Reshaping a nanobody against a NifU domain protein

A tyrosine projects from a helix at this binding site, offering a ring to pack against and a hydroxyl for hydrogen bonding. It belongs to our target, the NIF system FeS cluster assembly NifU C-terminal domain-containing protein from Chloroflexota. The binder is a 120-residue nanobody. Nothing here comes from measurement; every structure and outcome is predicted.

Target sequence: MTEQDFTFEEQVNGLIEQISAYIEHYHGGSVELDRIEGRTVFVRLGGACEDCPLSPATLQGWVAGTLRQFFPDIVVEETTSC

Starting nanobody: QVQLQESGGGLVQAGGSLRLSCAASGSNFVVLDMGWYRQAPGKEREQVAGIDFMDETDYADSVKGRFTISRDNDTVYLQMNSLKPEDTAVYYCAALVITLRTSAELYDYWGQGTQVTVSS

Here is the predicted structure of the unmutated complex.
């Protein structure tokens, strides 16, 4: 049994993938990890904002709150296309 | 590891009330959905009530208007009013959970169940 040697980045990626699987299955849309810079996690809300009953701000807030339950000091920002 | 622990079951007379609780415990987890299921002897397990991450609720037709599901973080409650003998069953708590891992898979966790007996 391997104790996890996962980095912070790998753990955050795993959390984002689980979050995205839930949102895609139950509400439509997606959450994608764009990149991590120090303690800041950049996410992209795809399709979800258009088809999801949640506002983009509400979804981002929920994603941030969920990640902060694992890493209290994490900052979540939404990536702009430009 | 995540564990779900039910409490609040017992014996009650018809027309009475009970309040079930289910607490999720463990390390490094977040609960998304929670729900209550029940299984009477010789019958299939059925969903009684569910609540999602947005606190949207869903109920079986047989309990609408009598049961109320609610949630406080990692604890879910089932307020059962106007109980009938046909509500007699083992009640199970279930949860859909995010944990620290590199896999995208979501897992359902189940409690051990709590007996509810409604006498006439």

Numbering is sequential along each chain and follows no antibody scheme. The target's tyrosine, Y22, is surrounded by binder L32 and D33 in CDR1, F53 in CDR2, and L96 and L106 in CDR3. Binder V30, I98 and L100 gather around another ring, target F70. Each trial adds substitutions to the best design so far, called the baseline.

Trial 1 introduces M54E+T99V+T102P, predicted to be a neutral change for binding. Binder E54 only grazes target L54, where methionine packed. V99 keeps the hydrogen bond to target Q18, which uses the binder's backbone and needs no threonine hydroxyl. P102 still rests on target F6 and E10, while binder S103 gains a backbone bond to Q18. The baseline stays.

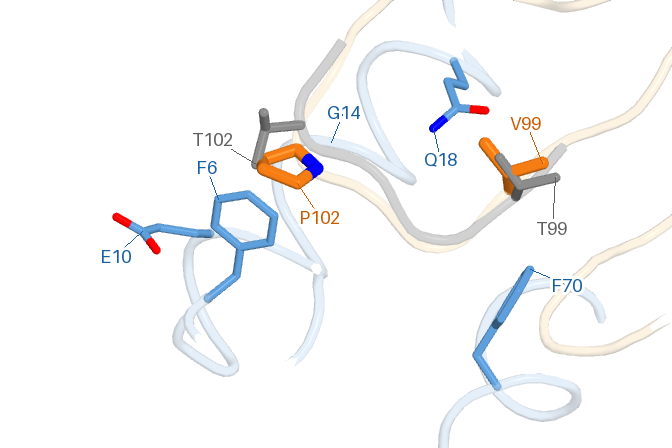
T102P and T99V near target F6, E10 and Q18, with old side chains gray, new ones orange and target residues blue. These views use one predicted model apiece and draw its polar contacts as dashes; a bond that most other predictions lack is treated as absent in the text.

In trial 2, V30S+T99R+L100Y+R101T probably impairs recognition, according to the model. The small, polar S30 keeps target Q69 but loses T66 and F70. R99 lacks the backbone bond to target Q18, and Y100 gives up target F71. Any of these losses could matter, and the set is dropped.

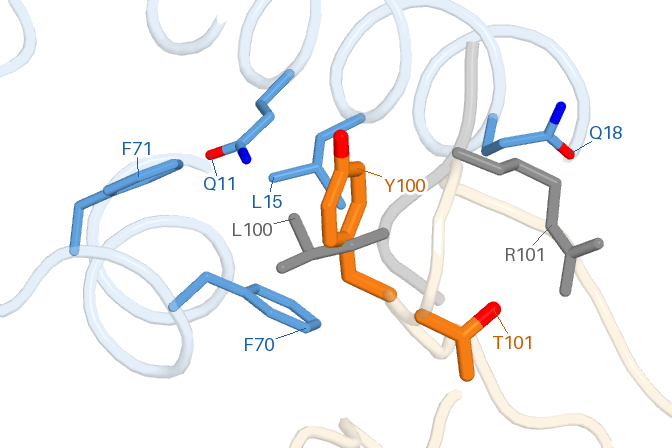
L100Y and R101T with target Q11, L15, Q18, F70 and F71.

The predicted interface for trial 3, D52F+F53I+L100V+R101E, is about as good as that of the baseline, which remains. I53 loses target L54 but retains Y22, H27 and W62, adding a backbone bond to Y22. V100 keeps target Q11, L15 and F70. Smaller hydrophobic side chains appear adequate at both positions.

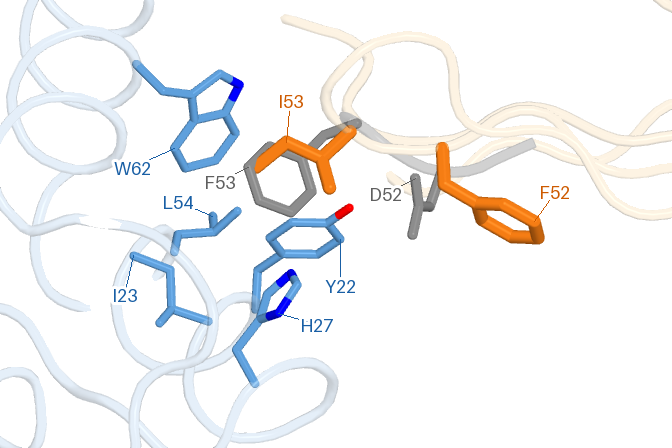
F53I and D52F beside target Y22, H27, L54 and W62.

With F29L+D33V+F53I+S103D in trial 4, predicted binding worsens. Valine's side chain cannot hydrogen-bond, and binder position 33 loses both its bond and its packing with target Y22. I53 now rests only on target W62. Since F53I was tolerated in trial 3, D33V is a reasonable suspect, though it is not isolated.

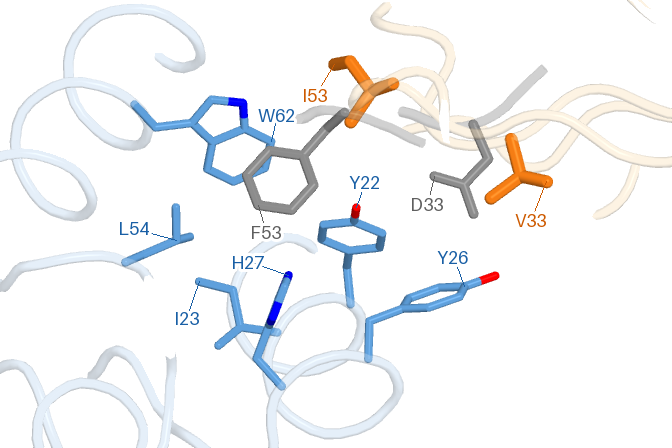
F53I and D33V with target Y22, Y26, H27 and W62.

Trial 5, V30T+F53V+L96F, behaves in the model as a compromised binder. T30 gains a hydrogen bond to target Q69 but leaves T66, and the shorter V53 loses target H27 and L54. F96 merely brushes target Y22 and Y26, where leucine packed, so a larger side chain need not make more contact.

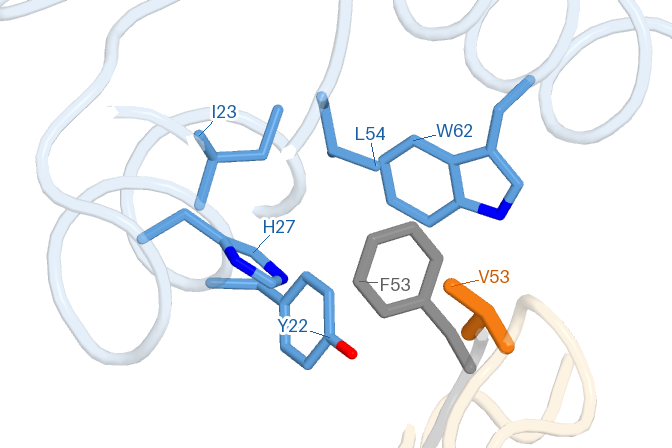
F53V among target Y22, H27, L54 and W62.

Under F29Y+D52K+L96F+I98Y, trial 6, predicted binding is severely impaired. The nanobody can no longer be placed reliably, leaving no new contacts to read. Binder I98 had fitted among target Q18, I19 and F70, and a tyrosine may be too bulky there, particularly with another ring added at 96.

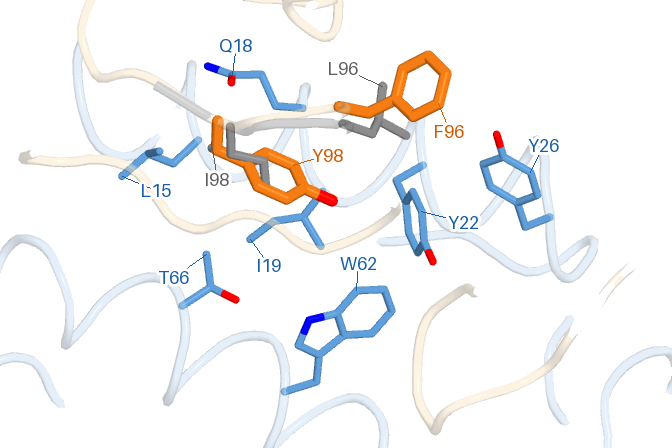
I98Y and L96F with target Q18, I19, Y22 and Y26.

Introduced in trial 7, F53A+I98L+T102D is computed to be neutral and is not kept. L98 meets the same target residues as isoleucine, while D102 keeps target F6 but leaves the like-charged E10. Even alanine at 53 touches target Y22 and W62 and bonds to Y22 through its backbone, suggesting that the binder's ring is dispensable.

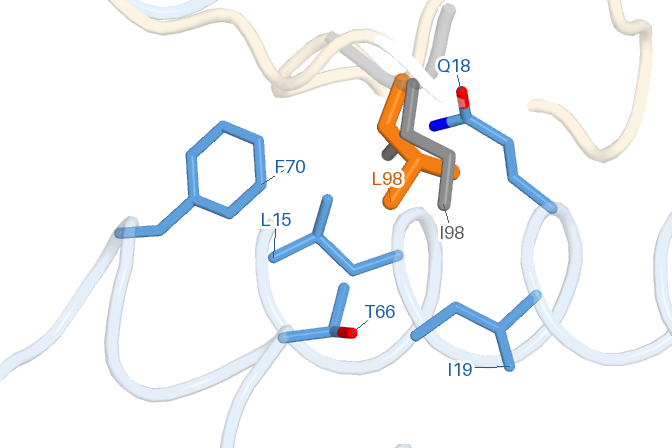
I98L beside target Q18, I19 and F70.

Per the model, L32M+D33E+I98E in trial 8 greatly impairs recognition, and no dependable complex emerges. Glutamate at 98 would bring a charge against hydrophobic target I19 and F70, which is probably costly. The longer side chains at 32 and 33 could also disturb the fit around target Y22.

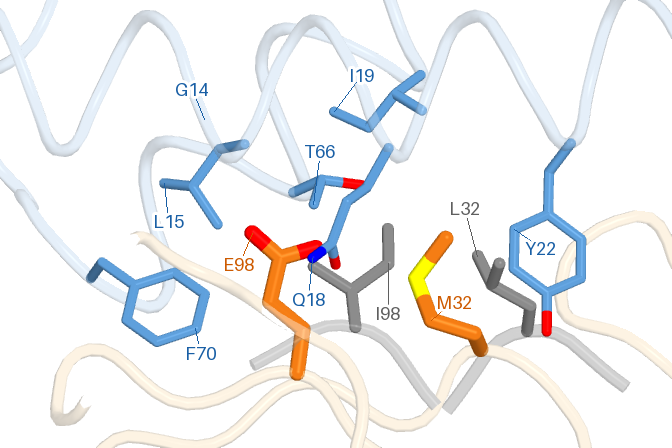
I98E and L32M with target Q18, I19, Y22 and F70.

For trial 9, V30T+L96Y+L100Y+A104R, the modelled interface is worse than the baseline's. Yet R104 forms a salt bridge with target E24, Y100 bonds to the backbone of target F70, and Y96 retains target Y22 and Y26. Lost packing may outweigh the polar gains: T30 leaves target T66 and Q69, Y100 leaves target L15, and binder L106 leaves target Q18.

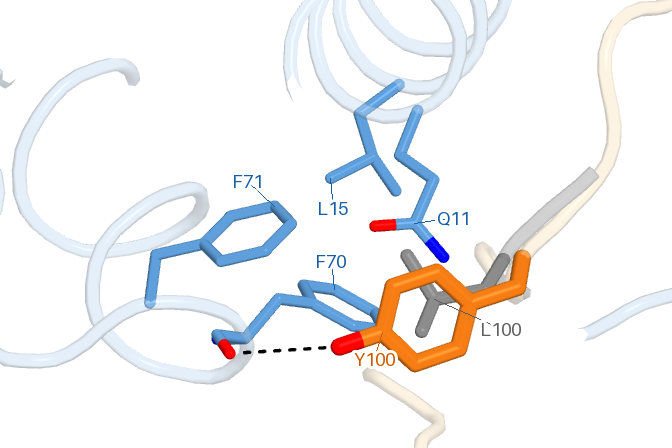
L100Y against target Q11, L15, F70 and F71.

Predicted binding with L32S+D33N+F53I+E105M, trial 10, worsens. N33 preserves the hydrogen bond to target Y22, and position 105 stays peripheral. However, S32 no longer reaches target W62, and I53 loses target H27 and L54. Thinner hydrophobic cover over this aromatic patch is a plausible cause.

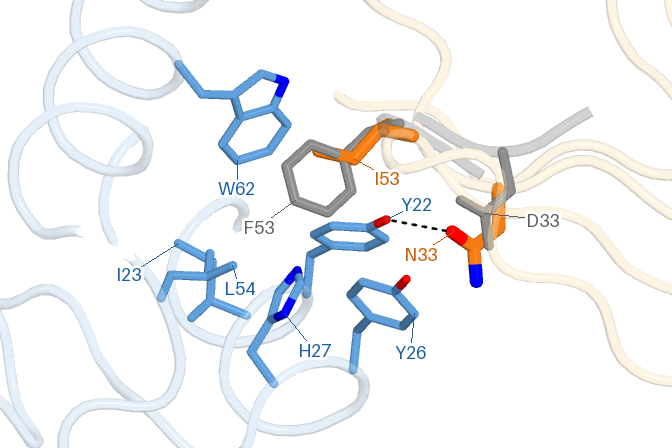
F53I and D33N near target Y22, H27, L54 and W62.

Trial 11, L32I+I98L+T102P, behaves as an improved binder in the prediction and becomes the baseline. All three positions keep their target partners: Y22 and W62 for I32, Q18, I19 and F70 for L98, and F6 and E10 for P102. Binder S103 gains a backbone bond to target Q18, as in trial 1, so proline may help shape the loop. Both T102P and I98L appeared earlier in neutral sets, and the credit belongs to the combination.

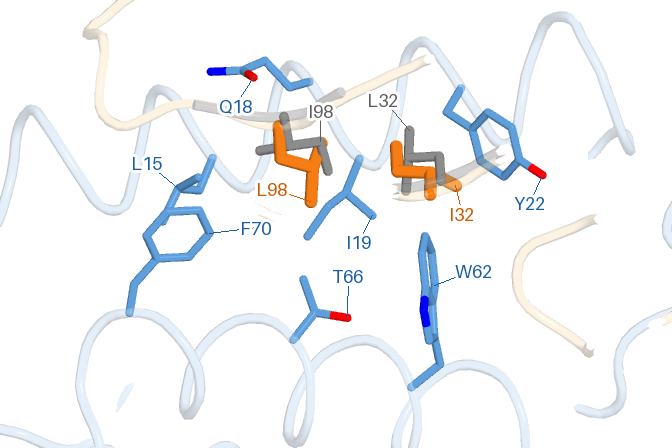
I98L and L32I with target I19, Y22, W62 and F70.

Under D33N+F53G+L96I in trial 12, predicted binding is preserved, and the baseline stays. Glycine gives up nearly all contact at 53, but neighboring binder D52 now hydrogen-bonds to target Y22 and H27, perhaps compensating. The amide of N33 maintains the bond to target Y22, and I96 packs much as leucine did.

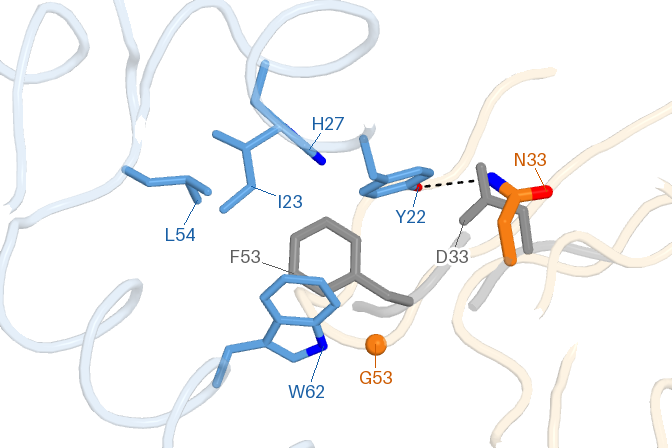
F53G and D33N beside target Y22, H27 and W62.

Trial 13 introduces I32L+M54E+Y107P, a neutral change for predicted binding that is not carried forward. Leucine at 32 covers target Y22 and W62 just as isoleucine does. E54 loses methionine's packing on target L54 and T58, suggesting that this edge contributes little. Position 107 has no steady contact before or after.

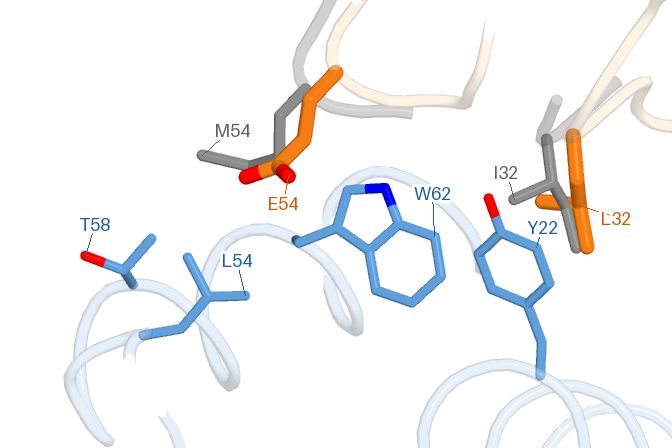
I32L and M54E with target Y22, L54, T58 and W62.

In trial 14, M54D+D55G+V97A+D108K probably leaves recognition intact, per the model, so the baseline is unchanged. Binder D54 comes away from the target, again with no evident net cost. Positions 55 and 108 remain out of contact, and A97 only skims target Q18, as valine did.

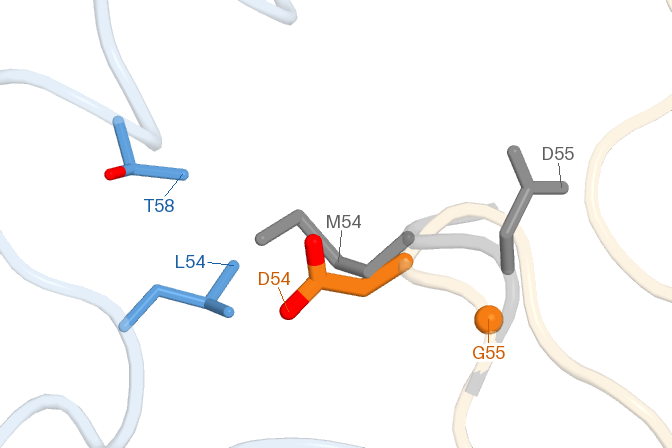
M54D and D55G near target L54 and T58.

The computed interface for trial 15, I32P+F53M+L100Y, is far worse than the baseline's, with no trustworthy bound arrangement. Proline removes a backbone NH and restricts the chain, which could distort CDR1 where it meets target Y22 and W62. L100Y has also accompanied two earlier setbacks, so the cause is uncertain.

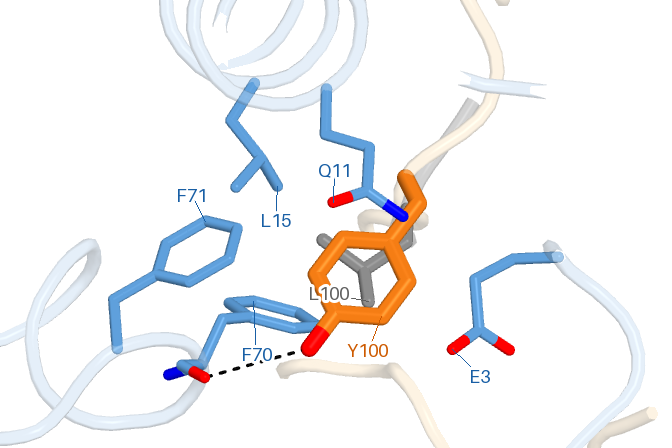
L100Y with target E3, Q11, L15, F70 and F71.

With D55L+L96I+L100P in trial 16, predicted binding improves, and all three enter the baseline. The compact P100 keeps target Q11, L15 and F70 while releasing F71, and binder R101 gains packing on target F6. I96 keeps target Y26 but loses Y22, and L55 has no steady partner. Proline may hold CDR3 in a suitable shape, although the contacts alone do not explain the gain.

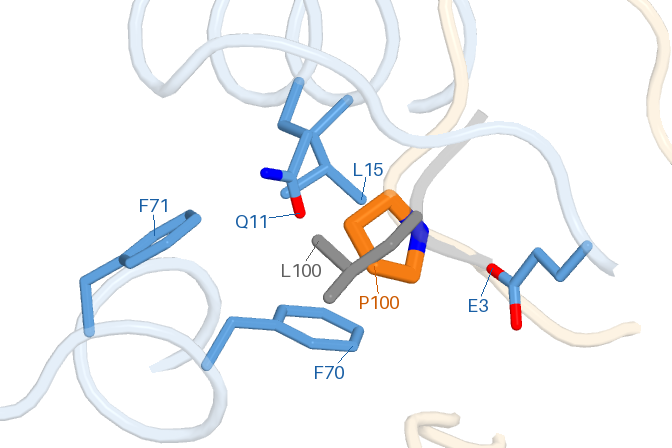
L100P beside target Q11, L15, F70 and F71.

Trial 17, E56G+V97A+Y107P+D108K, is modelled as an improved binder and is kept. A97 still only skims target Q18, and the other three have no steady contact, so the effect is presumably indirect, through loop shape or charge. Binder F53 gains a backbone bond to target Y22, and binder I96 shifts from target Y26 to Y22. Only E56G is new to the trials, but it is never tested alone.

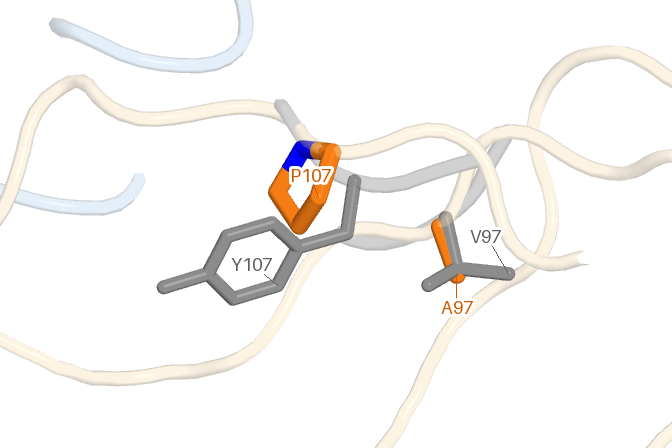
V97A and Y107P, with no target residue close enough to be drawn.

The best design combines L32I+D55L+E56G+L96I+V97A+I98L+L100P+T102P+Y107P+D108K and is predicted to bind far better than the start, with a confidently modelled interface.

Final nanobody: QVQLQESGGGLVQAGGSLRLSCAASGSNFVVIDMGWYRQAPGKEREQVAGIDFMLGTDYADSVKGRFTISRDNDTVYLQMNSLKPEDTAVYYCAAIALTPRPSAELPKYWGQGTQVTVSS

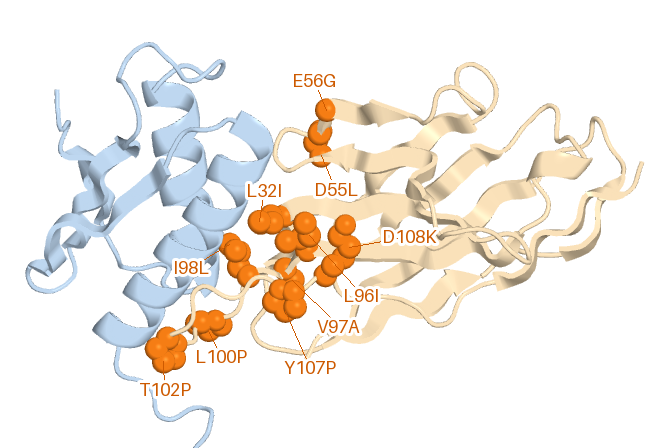
The final complex, with the target pale blue, the binder pale orange and side chains that differ from the start as orange spheres.

Around target Y22 and W62, the predictions favor a binder with leucine or isoleucine at 32 and 96 and a short hydrogen-bonding side chain at 33, where aspartate is retained and asparagine can make the same bond. Binder F53 covers this patch broadly, although smaller residues can be tolerated, and position 54 is permissive.

Around target F70, they favor modest nonpolar side chains: valine at binder position 30, leucine or isoleucine at 98, and proline, leucine or valine at 100. The best CDR3 has prolines at 100, 102 and 107 and holds target Q18 through the backbone of T99 and S103, with a further bond from R101.

The predictions argue against binder aromatics at 96, tyrosine at 98 or 100, glutamate at 98, serine or threonine at 30, serine, methionine or proline at 32, and valine or glutamate at 33. Each appears only in designs predicted to bind worse, though always alongside other substitutions.